A tyrosine on a loop of the target, a PKD domain-containing protein from Bacteroidetes bacterium GWA2_32_17, was the landmark of this site. Around it lay glycine- and serine-rich loops and strands bearing nonpolar side chains.

Target sequence: MKIRKAILLIIFVQCVLSCNRPNPTACFTVNKSTVNVGDTIIFTNCSEYDGGSTYTIWQLGDTQIVNNGENVQRVYNISKQYIITISIGGRSDGDSQSKKIIIQ

Starting binder, a 123-residue nanobody: QVQLVESGGGLVQAGGSLRLSCAASGSISSDALGGWYRQAPGKERELVAAINRDGYTFYADSVKGRFTISRDNAKNTVYLQMNSLKPEDTAVYYCNFQKRGYGGIVSESDNYWGKGTPVTVSS

In silico complex, binder last:
């Protein structure tokens, strides 16, 4: 009896002390993945953030970077393939997601 | 007008350490994001680490556990401590400060880049 109550209390305390916060999950969508030179592409943030203060970095190609935006857009004037990356962080480790877009 | 000056690069043997510094001359917004990027020959520039005003950090998977970014807001300076260096870390390292963007507006005037400091890791 006494040992089982002590084990239950230890398990409860361990759960409270060791319960981890969820890690952030990077996510974005692109309004279209193949567009023509001169078109505007819209990138939409769908990330799940860890609580507290957070940051968001968009890498839109050609060293084009946006610090902390929800929806970002860029006009692409060079025909080529670009790798687009969103990187997020907060109280826990960060996350990133990349997608290729094709500018014709 | 802001100028960023990197220092601390050089030649080091694999397993060694280097500490990079990036000092800004001029006024930088207190909520600007500090960062380090690197570019190896023939490759695109990649984000290595970033740190915001409050000290929250991001690291690329390839450097996690080996590199540490920090900042001294009073000196407008960002640091990169690079430990356990590998030949794959050989690159020109660039510091960056980026103003906080609002409403999804992208502007090149929001970014400040250093000229770069070369790092060579020999085996």
């Amino acid at each position: 009896m006494k040992i089982r109550k002590a084990i239950l209390l230890i398990i409860f305390v361990q759960c409270v002390l060791s319960c981890n916060r969820p890690n952030p999950t990077a996510c974005f969508t692109v309004n279209k993945s193949t567009v023509n030179v001169g078109d505007t592409i819209i990138f939409t943030n769908c990330s799940e953030y860890d609580g507290g203060s957070t940051y968001t970095i968009w890498q839109l190609g050609d060293t084009q970077i946006v610090n902390n935006g929800e929806n970002v857009q860029r006009v692409y004037n060079i025909s080529k393939q670009y790798i687009i990356t969103i990187s997020i962080g907060g109280r826990s480790d960060g996350d990133s997601q990349s997608k290729k877009i094709i500018i014709q | 007008q802001v100028q960023l000056v990197e220092s601390g690069g050089g030649l080091v043997q694999a397993g060694g350490s280097l500490r990079l510094s990036c000092a800004a001359s001029g006024s930088i917004s207190s909520d600007a994001l500090g960062g380090w990027y690197r570019q190896a020959p023939g490759k695109e520039r990649e984000l290595v680490a970033a740190i915001n005003r409050d000290g929250y950090t991001f690291y690329a998977d390839s450097v996690k556990g080996r590199f540490t970014i920090s900042r001294d807001n009073a000196k407008n300076t960002v640091y990169l401590q690079m430990n356990s260096l590998k030949p794959e870390d050989t690159a020109v390292y660039y510091c960056n400060f980026q103003k906080r963007g609002y409403g999804g507006i992208v502007s090149e005037s929001d970014n400040y880049w250093g000229k770069g400091t070369p790092v060579t890791v020999s085996s």

Every structure and binding outcome here came from computation, not experiment. Residues are numbered sequentially along each chain, without an antibody numbering scheme.

At the start, the binder's CDR2 loop met that tyrosine, target Tyr55, while CDR3 ran along target Gln64 to Asn67. Leu33 in CDR1 and Leu47 in the framework rested on target Ile57. Each round applied mutations to the running best.

Round 1 tried G101I, for which predicted binding held steady. This CDR3 position kept its backbone hydrogen bond with target Asn67, and the new side chain reached target Val66. Binder Gly104 and Val106 also gained backbone bonds with target Gln73. The extra contacts brought no clear benefit, so glycine stayed.

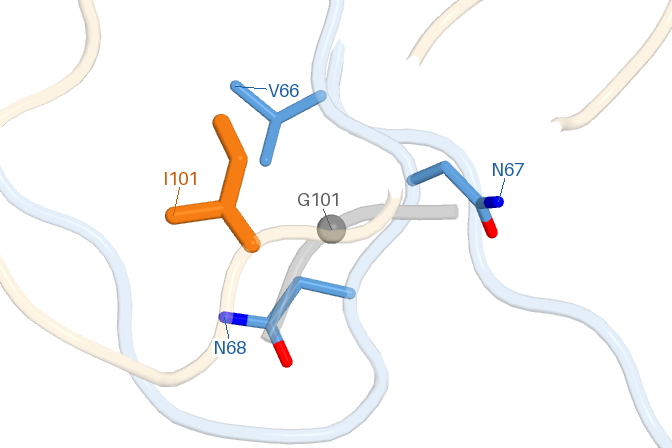
G101I beside target Val66, Asn67 and Asn68, with the old side chain in gray, the new in orange and target residues in blue. These views use one predicted model apiece and draw its polar contacts as dashes; the text counts only contacts that most of the models share.

Round 2 tested G103N+V106Y, and the computed result was weaker binding. In CDR3, Gly103 had made no lasting contact, while Val106 had leaned on target Val66. The variant could not be placed reliably. Tyrosine may have been too bulky, or the loop may have needed glycine's flexibility, but the mutations were not separated. Both were dropped.

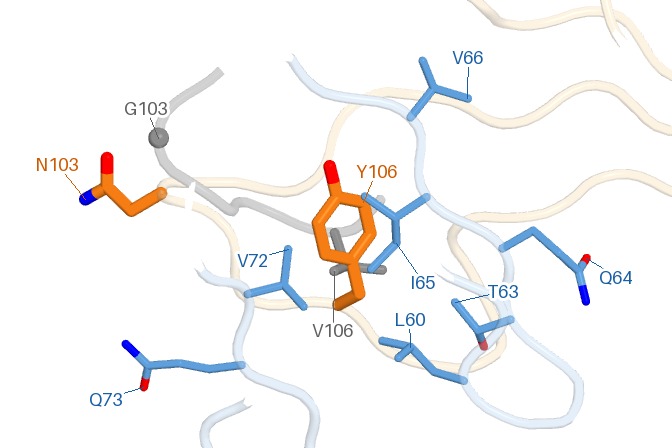
G103N+V106Y with target residues including Gln64, Ile65, Val66 and Gln73.

In round 3, T57I greatly strengthened the predicted association relative to the running best. Binder Thr57, in CDR2, had made a backbone hydrogen bond to target Tyr55. Isoleucine instead bonded backbone to backbone with target Gly90 and Gly94 and lay against Ser92. Binder Ala50 picked up contact with Tyr55, while binder Leu33 and Gln98 lost some contacts around target Val66 and Asn67.

Because the new bonds used the main chain, isoleucine probably helped by settling CDR2 against this part of the target. T57I was carried forward.

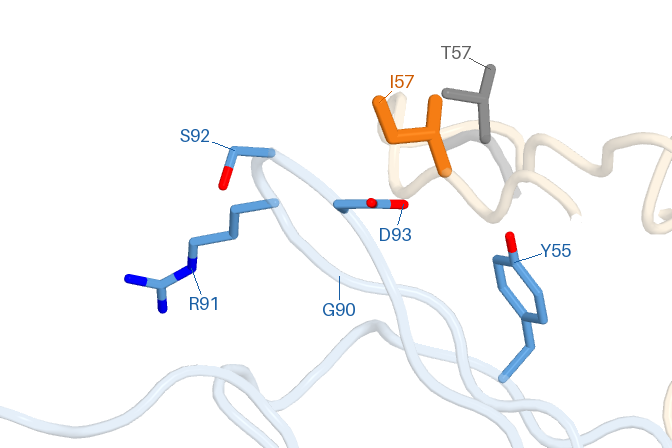
T57I with target Tyr55 and Gly90 to Asp93.

As for S109P in round 4, the binder was predicted to bind about as well as before. Ser109 in CDR3 had hydrogen-bonded to the backbone of target Asn67. Proline, lacking a hydroxyl, made no persistent contact, although binder Leu33 regained its contact with Asn67. The serine's bond appeared dispensable, but the mutation was not kept.

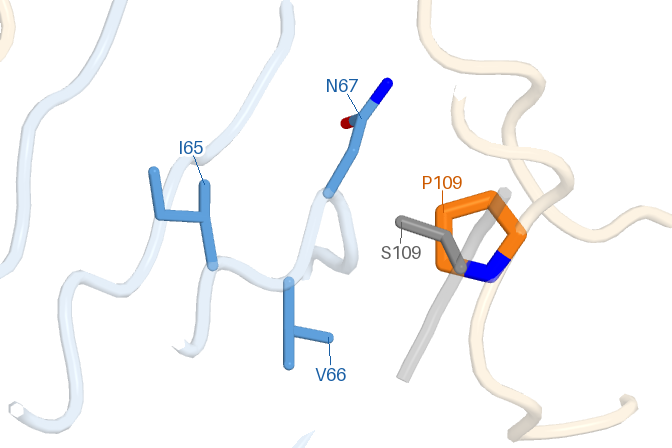
S109P with target Ile65, Val66 and Asn67.

For F58E+R100G in round 5, modelled binding was far lower. Phe58 in CDR2 had lain against target Tyr55, Ser87 and Gly94 to Ser96, whereas Arg100 in CDR3 had only grazed target Thr54 and Asn67. No dependable bound arrangement emerged for the variant. Replacing a broad aromatic ring with a negative charge near target Asp95 was a plausible cause, though glycine could also have loosened CDR3. The pair was discarded.

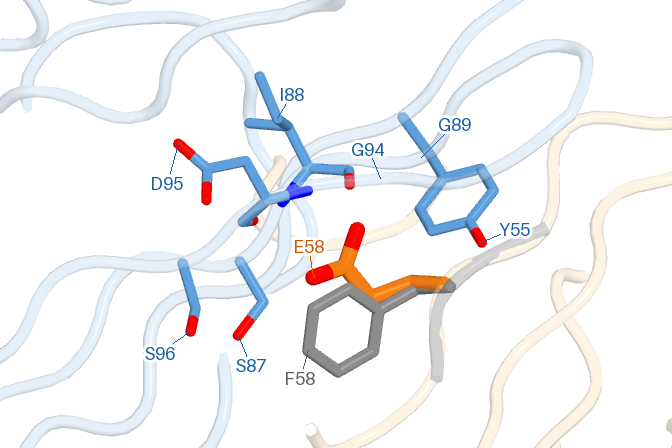
F58E, with the variant laid onto the earlier design's pose, among target residues including Tyr55, Ser87 and Asp95.

Round 6 tested R100L+G104P, both in CDR3, and the computed result was tighter binding. Where arginine had hardly reached the target, leucine settled against target Val66 and Asn67. Position 104 stayed peripheral: glycine had brushed target Glu70 and Asn71, and proline brushed Ile65 and Asn71 to Gln73. Binder Tyr37 shifted from target Ile65 to a hydrogen bond with Gln64, and binder Leu33 reached Val66.

Nonpolar contact, removal of arginine or a stiffer loop could each have helped, so neither mutation earned sole credit. Both joined T57I in the running best.

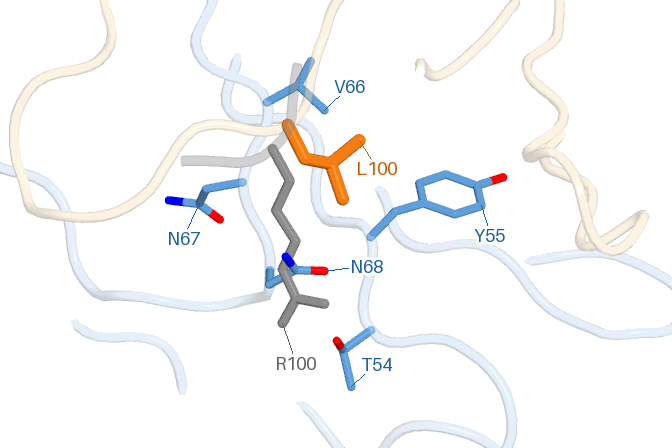
R100L with target Thr54, Tyr55 and Val66 to Asn68.

Relative to that running best, L33M in round 7 sharply weakened the predicted association. Leu33 in CDR1 had touched target Tyr55, Ile57 and Val66. Methionine kept Tyr55 and Ile57 but exchanged Val66 for Asn67. Branched leucine may have fitted this nonpolar patch better than a longer, more flexible chain, although so modest a change in contacts did not fully explain so large a loss. Leucine stayed.

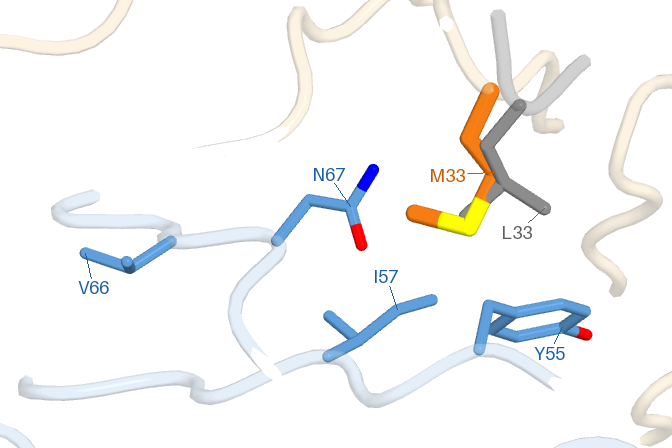
L33M with target Tyr55, Ile57, Val66 and Asn67.

With L100S in round 8, the binder ended up with about the same predicted affinity. Serine gave up leucine's contacts with target Val66 and Asn67 and hydrogen-bonded to Asn68. Elsewhere, binder Glu44 gained a salt bridge with target Lys80, while hydrogen bonds to target Gln64 and Ser53 were lost. Position 100 apparently did not require a nonpolar side chain. The running best kept leucine.

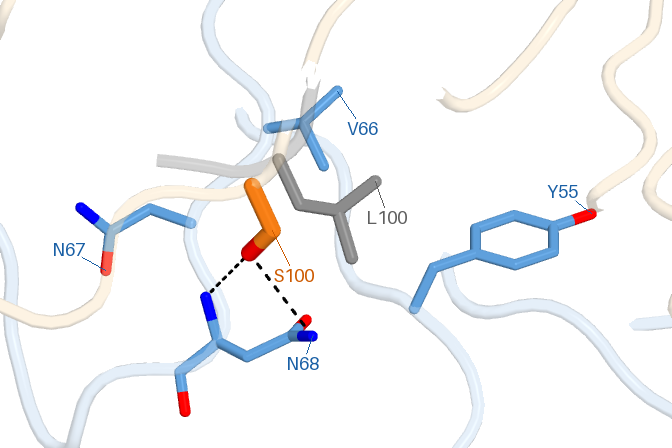
L100S with target Tyr55 and Val66 to Asn68.

For K99L in round 9, expected binding was steady. Lys99 in CDR3 had only skimmed target Val66, and leucine found no regular partner. A nonpolar side chain generally offers little unless it has a surface to bury against, and this one was not adopted.

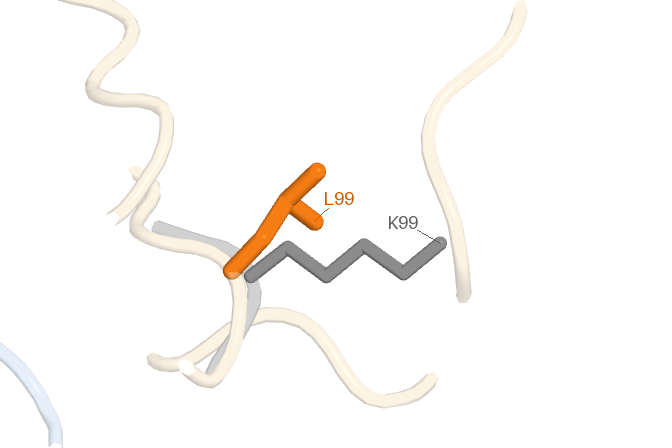
K99L, with no target residue near enough to be drawn.

Round 10 tested Y102T, and computed binding was essentially unaltered. Tyr102 in CDR3 had made glancing contact with target Asn68 and Glu70, which the smaller threonine did not maintain. The ring seemed to contribute little, and the running best stood.

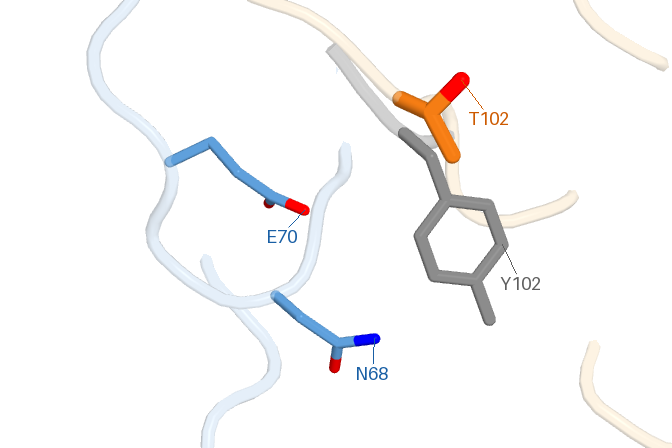
Y102T with target Asn68 and Glu70.

In round 11, K99R did not appreciably alter the predicted association. Arginine preserved both the positive charge and the faint contact with target Val66, while binder Val106 lost its contact with target Ile65. Together with round 9, this suggested that charge at position 99 mattered little. Lysine remained.

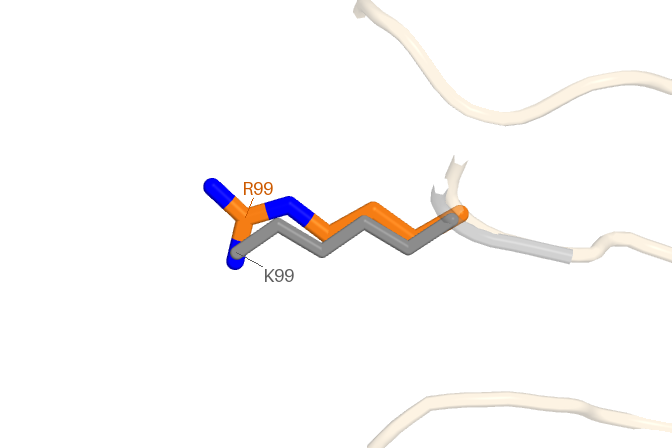
K99R, with no target residue close enough to appear.

As for L100S+I105F in round 12, the modelled binder bound about as well as before. Serine again traded leucine's contacts for hydrogen bonding to target Asn68. Further along CDR3, phenylalanine merely brushed target Gln73, as Ile105 had, so the larger ring seemed to find no useful surface. Neither mutation was retained.

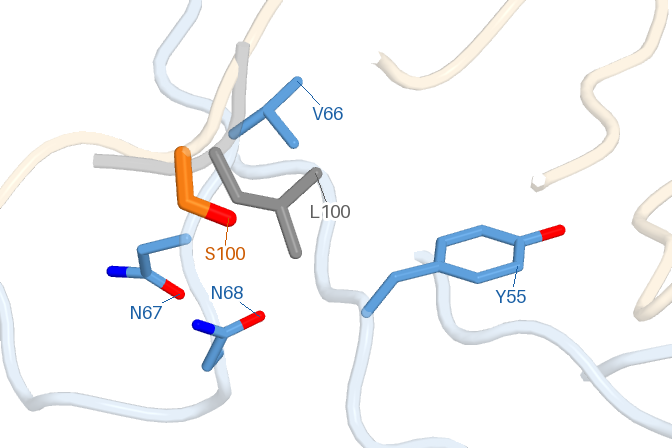
L100S beside target Tyr55, Val66, Asn67 and Asn68.

For N52S+Y102P in round 13, predicted binding stayed level. In CDR2, the shorter serine lost Asn52's hydrogen bond to target Ser53 but still touched Tyr55. In CDR3, proline kept only a slight contact with target Glu70. The bond to Ser53 looked expendable, at least in this pairing, and the running best was unchanged.

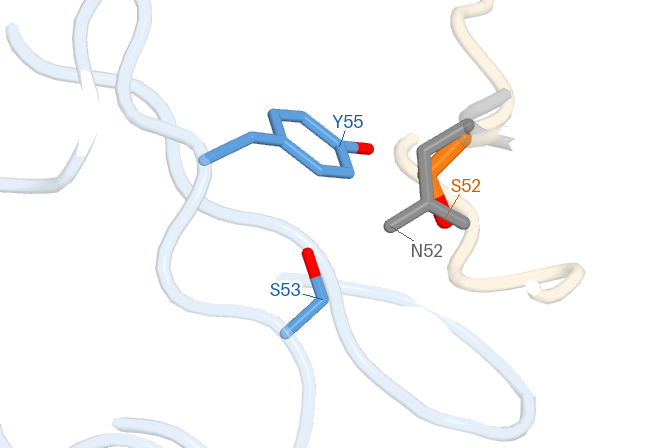
N52S with target Ser53 and Tyr55.

Round 14 tested Y56F+F58Y, and the computation gave weaker binding. The pair effectively moved a hydroxyl from one CDR2 ring to another. Phe56 kept the contacts with target Gly52, Ser53, Tyr55, Gly90 and Arg91 but lost tyrosine's hydrogen bond to Arg91. Tyr58 kept phenylalanine's contacts and added a hydrogen bond to target Ser96.

The bond to Arg91 may have been worth more than its replacement, or the new hydroxyl may have been costly to bury. The round could not distinguish these readings, and both mutations were dropped.

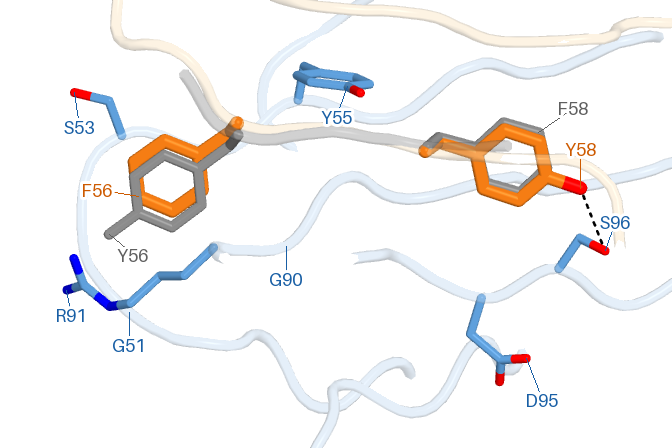
Y56F+F58Y with target residues including Tyr55, Arg91 and Ser96.

Relative to the running best, Y102I in round 15 left the predicted association about the same. Isoleucine lost the tyrosine's light contacts with target Asn68 and Glu70. Threonine, proline and isoleucine had now all been tolerated here, as might be expected at the rim of an interface. Tyrosine stayed.

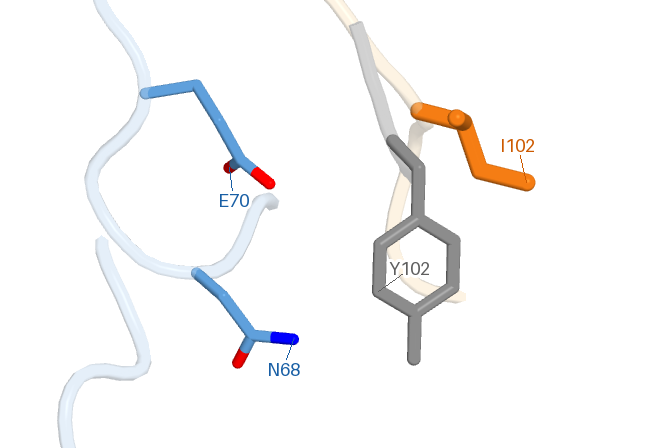
Y102I with target Asn68 and Glu70.

With G55N in round 16, the binder was expected to bind much as before. Like the glycine at this CDR2 position, asparagine only grazed target Gly90 and Arg91. Its amide gained no hydrogen bond to the target, and it was not kept.

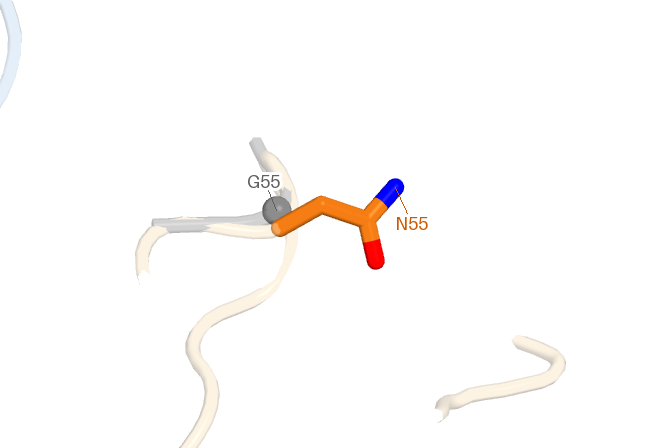
G55N, with no target residue within range to be drawn.

The overall best design was T57I+R100L+G104P. It had a confidently modelled interface and was predicted to bind far better than the starting nanobody.

Final sequence: QVQLVESGGGLVQAGGSLRLSCAASGSISSDALGGWYRQAPGKERELVAAINRDGYIFYADSVKGRFTISRDNAKNTVYLQMNSLKPEDTAVYYCNFQKLGYGPIVSESDNYWGKGTPVTVSS

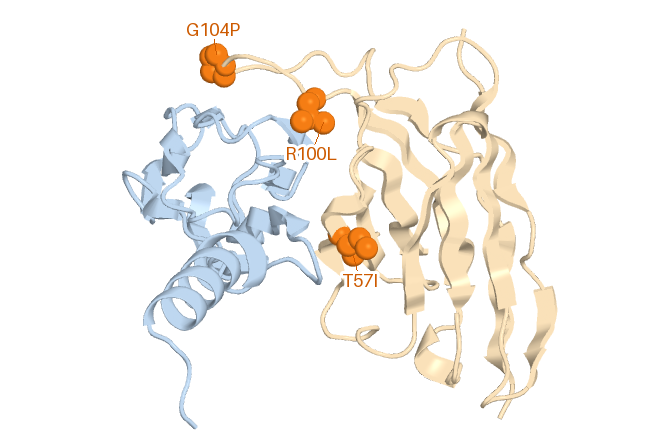
The whole final complex, with the target in pale blue, the binder in pale orange and the side chains of T57I+R100L+G104P as orange spheres.

For this target, the predictions favored a CDR2 fitted closely against target Tyr55 and the stretch from Gly90 to Ser96. Isoleucine at binder position 57 gave the only gain traced to a single mutation. It was flanked by aromatic rings, with Tyr56 hydrogen-bonding to target Arg91 and Phe58 covering target Ser87 and Gly94 to Ser96. Binder Tyr59 and Lys64 also engaged target Asp93, the lysine through a salt bridge, though neither was varied.

The predictions also favored leucine at binder position 33, against target Tyr55, Ile57 and Val66. In CDR3 they favored Leu100 together with Pro104, although serine served about equally at 100. Substitutions at the lightly engaged binder positions 55, 99, 102 and 105 made little difference. The changes to avoid were L33M and the pairs F58E+R100G, Y56F+F58Y and G103N+V106Y. Overall, the models preferred branched nonpolar side chains at binder positions 33 and 57, with tyrosine at 56 and phenylalanine at 58 left in place.